# A nanobody against a Rickettsia HEAT repeats family protein

The surface this nanobody covers is largely helical, with aromatic and aliphatic side chains lying among acidic ones. It belongs to a HEAT repeats family protein from Rickettsia, and the sequence used may be a single domain. All structures and binding outcomes described here come from computation, and none has been measured.

Target sequence: MLVNEEEFKKQPDVINLPEWEKSFYYIINVAHYENYDDAMNCIIKNLNNPEELIQAAALQALGILAYRFSNIKKN

Starting nanobody (VHH): QVQLAETGGGLVQPGGARTLSCAASESISNFLAMGWYRQAPGKPRELVAEITKFGRTSYGDSLKGRFTISRDNAANTVNLQMNNLAPEDTALYYCNARRYTIAGRQEYWGQGTQVTVSS

The two are predicted to dock like this:
Amino acid sequence: MLVNEEEFKKQPDVINLPEWEKSFYYIINVAHYENYDDAMNCIIKNLNNPEELIQAAALQALGILAYRFSNIKKN
Amino acid sequence: QVQLAETGGGLVQPGGARTLSCAASESISNFLAMGWYRQAPGKPRELVAEITKFGRTSYGDSLKGRFTISRDNAANTVNLQMNNLAPEDTALYYCNARRYTIAGRQEYWGQGTQVTVSS
């Protein structure tokens, strides 16, 4: 289950960012810390987001996720 | 290390105009967003303007269309045009740049350039 986005946005290092960046950072955070299936589902939902910055977050999050799980498979 | 260098500050008369420039030590296309913040003595730092790599701009609530941010890819700068300056615009103006990498969120600040509005 994904971390709650509204709770993420209240964290001290997030709460004062612009709203677009809170959403961007949430997607990046999901790719860094959540399990593969939950992270991939979040990313897929955002790949066609009409907001260009959120699409960019999803694309970058794909790269992060690929890095995390490709390296783990090789161990 | 990324370095940001602000230029264009100084003393200006009320009603005057000024352009601030922020030069980066690497391509400005490497950052998701760049912008300007300001801090007057005894006050918290506040957003003045920002621009994303896709051209979206945002402005602080108190500026009411007097300031314009733009990118100059040829000069590798982000510029702030300030018009109709008033004493309340007196502050230290900082350039900011940020990006997200596999290592996390990276944020960089310049040393600041002083803008002083007085008669």

Residues are numbered sequentially along each chain, without an antibody numbering scheme. At the start, the binder's CDR1 and CDR2 loops gather around target W20, with CDR2 extending to L53 and E51. CDR3 runs from target E21 across F24, Y25 and I28 to I64 and Y67. Each candidate is made from, and compared with, the best design so far, called the working design.

## The hydrophobic flanks and the CDR3 loop

The first candidate combines T to V at position 52, in CDR2, with I to L at position 102, in CDR3, and it ranks better. Binder V52 lies against target W20 and L53, as the threonine did, and L102 keeps the isoleucine's contacts with target I64 and Y67. Binder R56 also gains a contact with target L53. Trading a hydroxyl for a methyl may suit the nonpolar site, and leucine may fit its patch better, but the paired change cannot separate these effects. Both substitutions enter the working design.

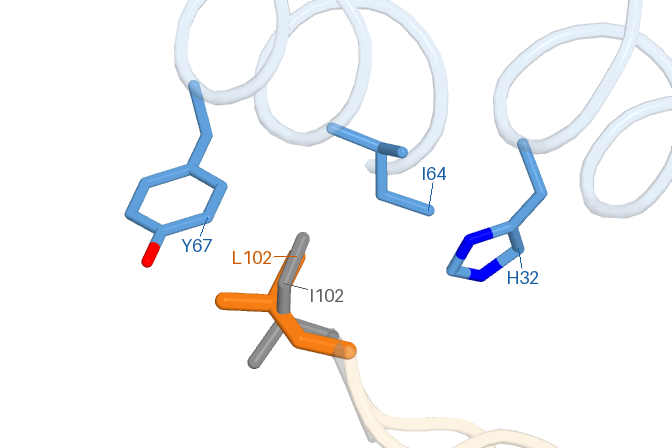
I to L at position 102, with the old side chain gray, the new one orange and target H32, I64 and Y67 blue. The close-ups each come from a single predicted structure, whose polar contacts are dashed; some don't hold up in repeat predictions, and the text doesn't count them.

Changing T to S at position 101 and R to L at position 105, both in CDR3, makes predicted binding far worse. Binder T101 only grazes target H32 and Q60, whereas R105 forms a salt bridge with target E21 and rests against Y25. Leucine cannot pair with a carboxylate, so position 105 is the likelier cause. The model cannot place this candidate reliably, and its new contacts are unknown.

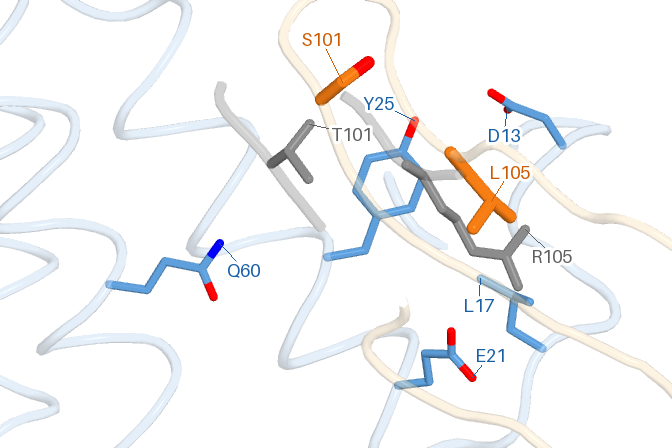
R to L at position 105 and T to S at position 101, with target D13, L17, E21, Y25 and Q60.

R to S at position 105, made alone, also ranks far worse and yields no dependable complex. Serine has neither the charge to pair with target E21 nor the length to cover Y25. Replacing this arginine is therefore enough to upset the prediction without any change at position 101.

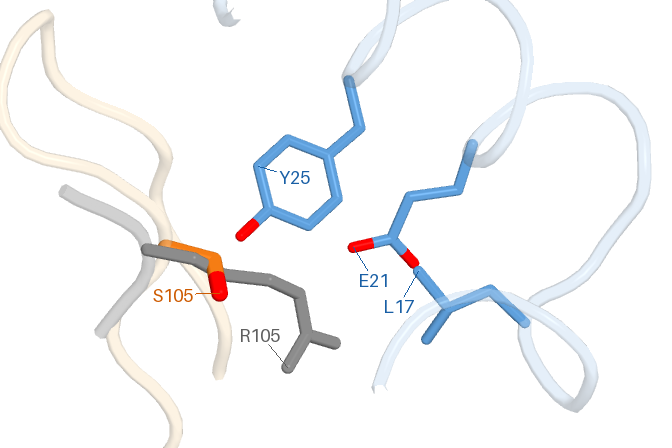
R to S at position 105, laid onto the earlier design's pose beside target L17, E21 and Y25.

## Around target W20 and E21

With E to D at position 50, in CDR2, the nanobody is predicted to bind better. The aspartate keeps the glutamate's hydrogen bond to target W20 and adds a contact with P18. In the binder's framework, Y37 gains a hydrogen bond to the backbone of target N16, while binder F54 loses its contacts with target E52 and A56. An acid shorter by one methylene may let the nanobody settle closer to the target loop carrying N16 and P18. D50 is carried forward.

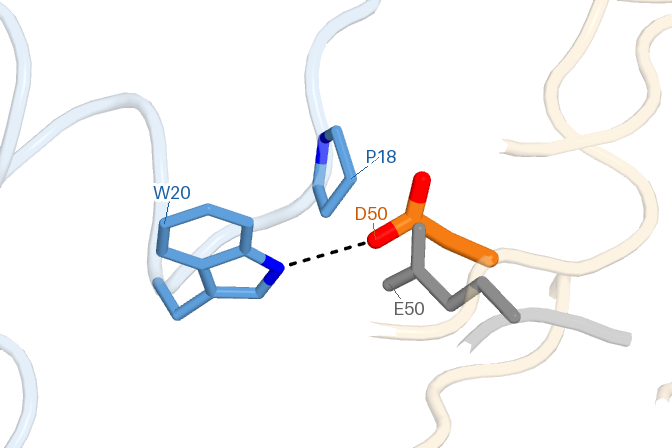
E to D at position 50, with target P18 and W20.

Y to A at position 100, in CDR3, leaves the design far less likely to bind, by the model. The tyrosine lies against target E21, F24, Y25 and I28, hydrogen bonds to E21, and makes a backbone hydrogen bond with Q60. Alanine retains the backbone but removes both ring and hydroxyl. No reliable arrangement is found, which suggests that this side chain anchors the loop.

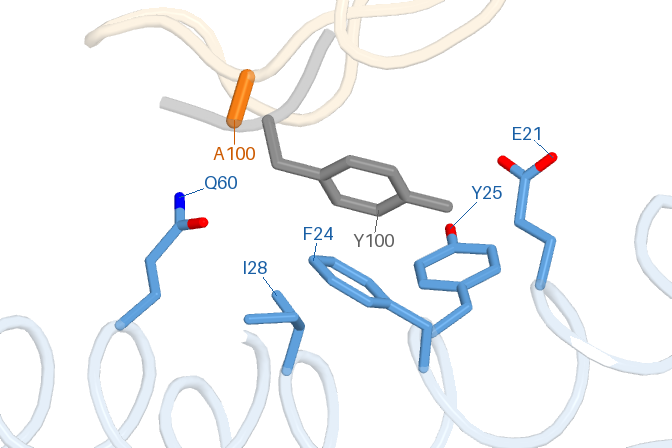
Y to A at position 100, laid onto the earlier design's pose among target E21, F24, Y25, I28 and Q60.

The next candidate pairs R to K at position 98, in CDR3, with Y to Q at position 100. Predicted binding is greatly reduced, and the complex is uncertain. Binder R98 forms its own salt bridge with target E21; lysine preserves the charge but lacks the flat guanidinium group. Glutamine can hydrogen bond, yet has no ring to lay against target F24 and Y25. Since the tyrosine's loss could explain the result, lysine cannot be judged separately.

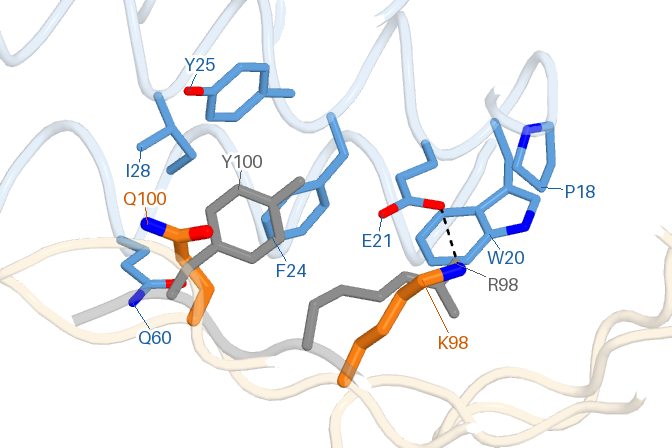
Y to Q at position 100 and R to K at position 98, with target P18, W20, E21, F24, Y25, I28 and Q60.

## The CDR3 tip and the CDR2 face

Shortening L to A at position 102 gives a candidate that ranks worse. The leucine covers target I64 and Y67, while the alanine only brushes H32. The nanobody still has a modelled position on the target, so this hydrophobic contact appears to strengthen an interface that can form without it.

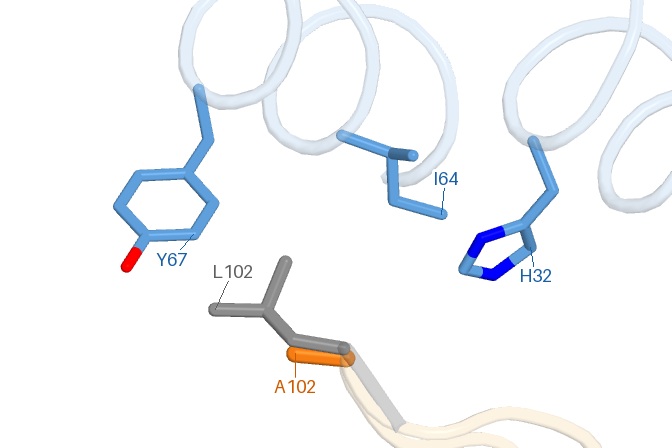
L to A at position 102, with target H32, I64 and Y67.

V to F at position 52 is predicted to bind far worse. Valine fits against target W20 and L53, and with phenylalanine the model finds no convincing placement. Both residues are nonpolar, so size or shape is the probable difficulty: a rigid ring may not fit the space that a small branched side chain occupies.

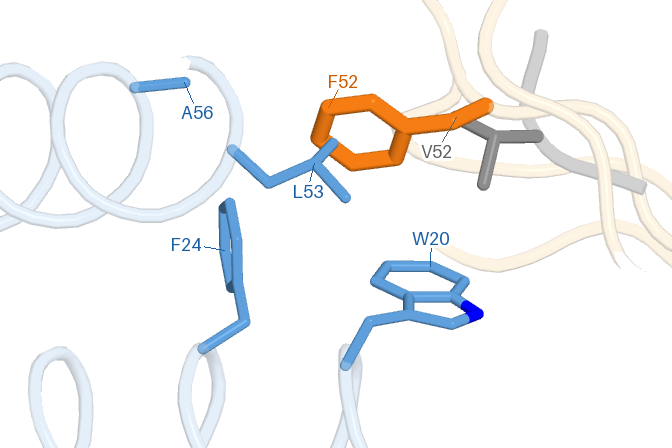
V to F at position 52, with target W20, F24, L53 and A56.

Predicted binding is improved by G to S at position 104, in CDR3. Both residues make only slight contact with target H32, although binder L102 now also meets target G63. The contacts at position 104 do not explain the gain. Serine allows fewer backbone conformations than glycine and may help hold the loop in a useful shape. S104 joins the working design.

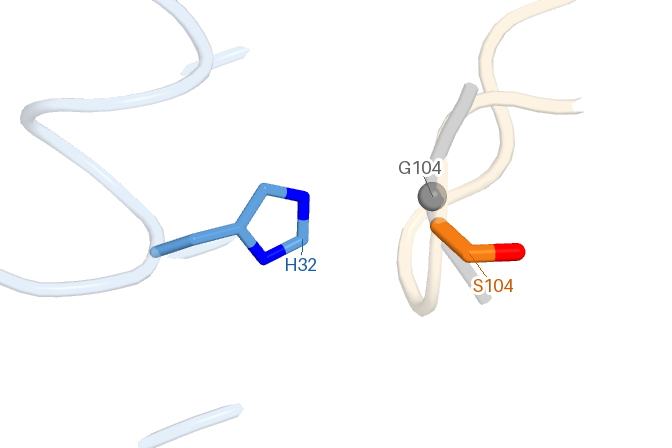
G to S at position 104, with target H32.

## The salt bridges and the edges of the site

R to F at position 98 ranks far worse, with no trustworthy complex. The arginine's salt bridge to target E21 cannot be made by an uncharged ring. Because this substitution stands alone, it gives direct evidence that position 98 matters, most likely through charge pairing.

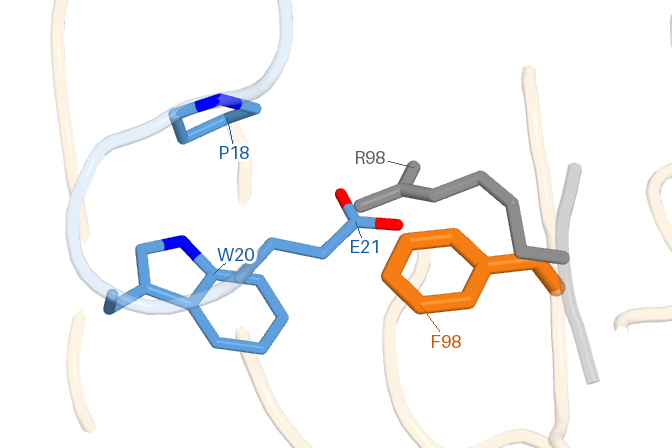
R to F at position 98, with target P18, W20 and E21.

Together, R to P at position 56, in CDR2, and Y to I at position 100 make binding far less likely, by the model. Binder R56 pairs with target E51 and leans on L53; proline removes the charge and constrains the backbone. Isoleucine is hydrophobic, but offers neither the tyrosine's broad ring nor its hydrogen bond to target E21. The new contacts cannot be assigned, and the cost of losing R56 is not isolated.

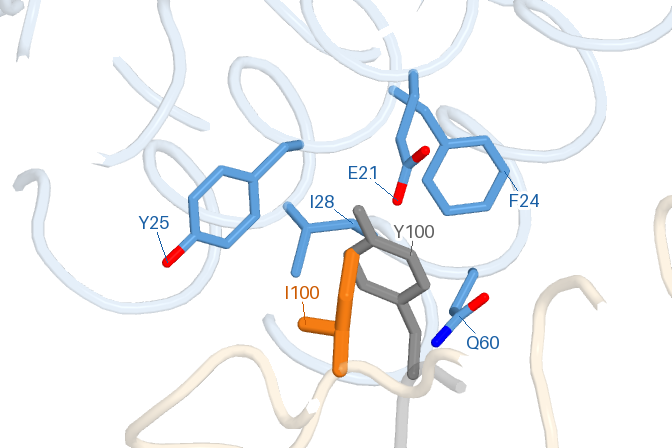
Y to I at position 100, with target E21, F24, Y25, I28 and Q60.

L to M at position 32, in CDR1, leaves predicted binding essentially unchanged. Methionine meets target W20 and F24 just as leucine does, and binder R45 gains a backbone hydrogen bond with target N16. These aromatic residues seem to accept either nonpolar partner. The working design keeps L32.

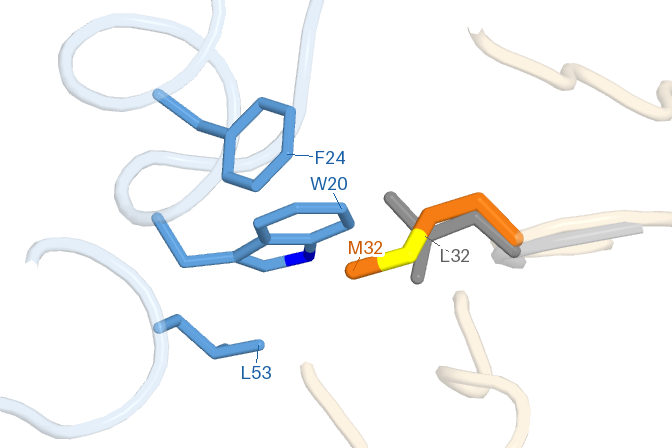
L to M at position 32, with target W20, F24 and L53.

A candidate with S to T at position 104 and E to M at position 107, both in CDR3, ranks far worse. Position 104 still grazes target H32, and position 107, previously just within reach of target L17, now brushes D13 as well. The larger changes lie elsewhere. Binder R105 leaves target E21 and L17 to form a salt bridge and a hydrogen bond with D13. Binder D50 loses its hydrogen bond to target W20 and sits close to the like charge of E21. That acid thus loses a positive partner and acquires a negative neighbor, a plausible reason for the decline, though either substitution could be the trigger.

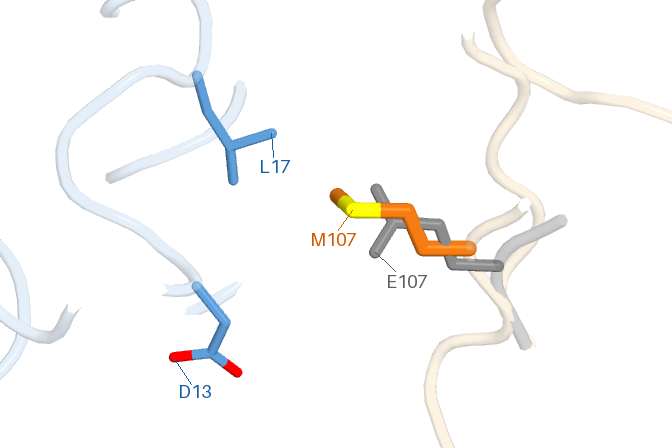
E to M at position 107, with target D13 and L17.

Reversing the earlier substitution, V to T at position 52, ranks about the same. Threonine stays against target W20 but loses L53, and binder D50 no longer hydrogen bonds to W20. Neither lost contact appears decisive in this setting. The result hints that L102 contributed to the first candidate's gain, although the surrounding sequence has since changed. V52 stays.

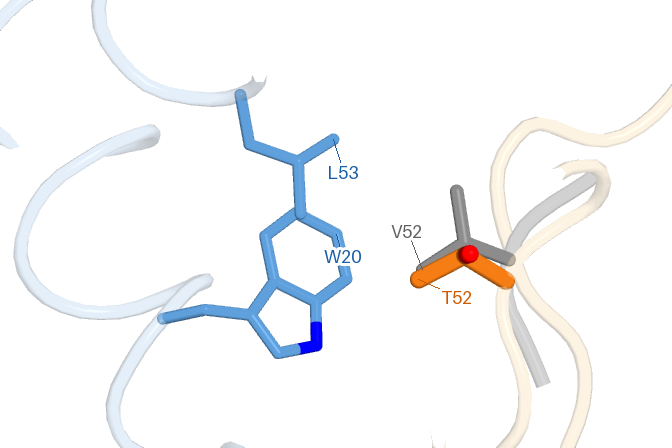
V to T at position 52, with target W20 and L53.

## CDR3 and CDR2 across the target helices

T to W at position 101 with R to I at position 105 sharply reduces predicted binding, and the placement becomes unreliable. The threonine lightly touches target H32, Q60 and I64, where tryptophan would demand much more room. Isoleucine might replace some of the arginine's packing against target L17 and Y25, but cannot form its salt bridge to E21. That loss could suffice, leaving the tryptophan's effect unresolved.

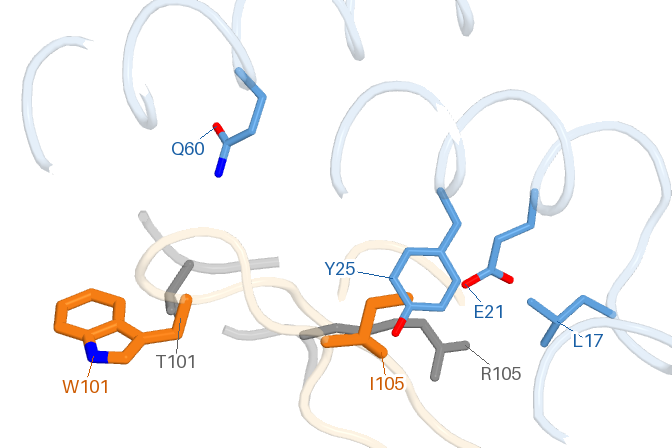
R to I at position 105 and T to W at position 101, laid onto the earlier design's pose with target L17, E21, Y25 and Q60.

Y to V at position 100 combined with R to L at position 105 ranks far worse. The original residues both make polar bonds to target E21 and both lie against Y25. Their replacements are smaller and purely nonpolar, and no dependable complex emerges. Hydrophobicity alone seems a poor match for a surface with a carboxylate among its rings.

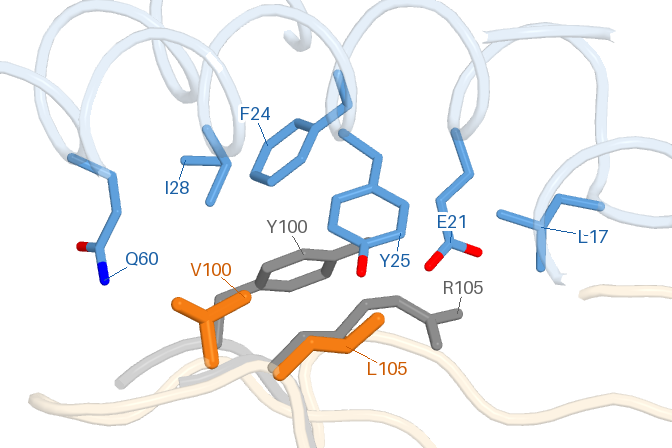
Y to V at position 100 and R to L at position 105, laid onto the earlier design's pose with target L17, E21, F24, Y25, I28 and Q60.

A more polar pair, Y to H at position 100 and R to T at position 105, is likewise predicted to bind far worse, without a settled placement. Histidine is aromatic but shorter than tyrosine, and may fail to span target E21, F24, Y25 and I28. Threonine cannot supply the salt bridge to E21. With both changed, histidine's own effect remains unknown.

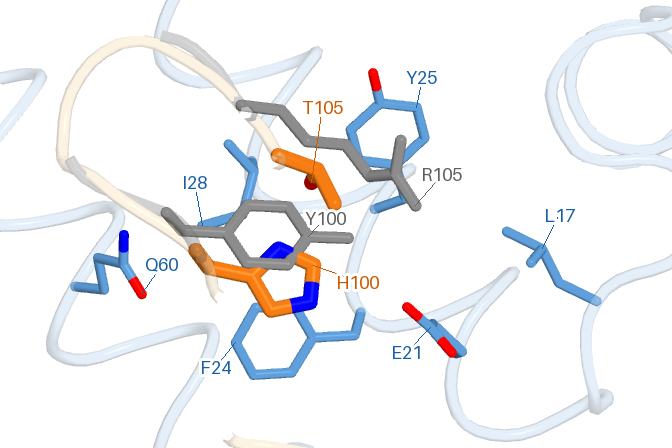
Y to H at position 100 and R to T at position 105, with target L17, E21, F24, Y25, I28 and Q60.

When V to F at position 52 is joined by T to N at position 101, the design is far less likely to bind, by the model. The complex is again uncertain. Phenylalanine probably crowds the valine's site against target W20 and L53, as inferred when it was tried alone. Asparagine, replacing a threonine with only light contact to the target, does not compensate.

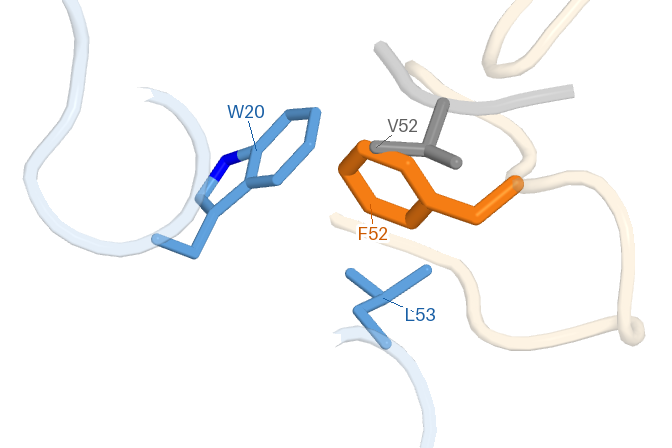
V to F at position 52, with target W20 and L53.

Y to W at position 100 with L to Y at position 102 ranks far worse and cannot be placed with confidence. Tryptophan remains aromatic, but is wider than tyrosine and lacks its hydroxyl for target E21. At position 102, a long ring replaces the leucine lying against target G63 and I64. Either enlargement could disturb the fit.

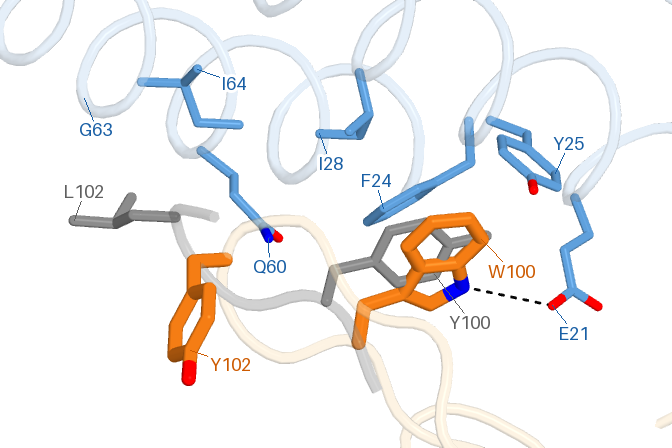
Y to W at position 100 and L to Y at position 102, with target E21, F24, Y25, I28, Q60, G63 and I64.

## The complete interface

The best design overall carries E to D at position 50, T to V at position 52, I to L at position 102 and G to S at position 104. It ranks far better than the starting nanobody, and its interface is predicted with confidence.

Final sequence: QVQLAETGGGLVQPGGARTLSCAASESISNFLAMGWYRQAPGKPRELVADIVKFGRTSYGDSLKGRFTISRDNAANTVNLQMNNLAPEDTALYYCNARRYTLASRQEYWGQGTQVTVSS

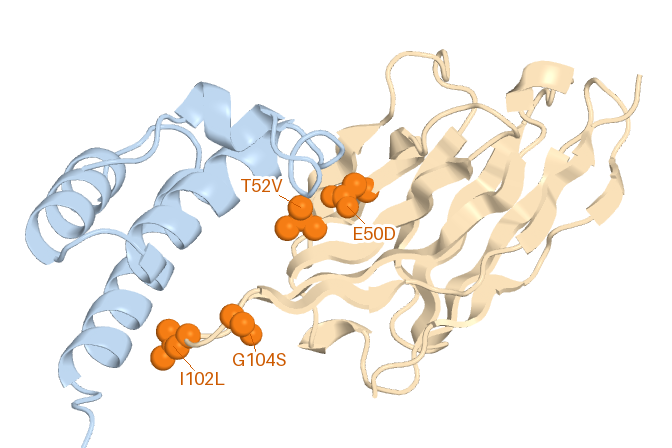
The whole final complex, with the target pale blue, the binder pale orange and the side chains that differ from the start as orange spheres.

The predictions favor a binder that surrounds target E21 with arginines at positions 98 and 105 and a tyrosine at position 100, whose ring also covers target F24, Y25 and I28. Every candidate that replaces one of these residues ranks far worse, although lysine at 98 and alternative rings at 100 appear only alongside other changes.

Around target W20, the model prefers modest side chains: leucine or methionine at binder position 32, valine or threonine at 52, and aspartate over glutamate at 50. Binder framework residues Y37 and L47 meet target N16 and P18, while binder R56 pairs with target E51, though its importance is not tested alone. At the other end, the predictions favor leucine at position 102 against target G63 and I64, and serine over glycine at 104. They disfavor a bulky ring at 52, trimming 102 to alanine, and changes that draw R105 away from target E21 or bring a binder acid close to that glutamate.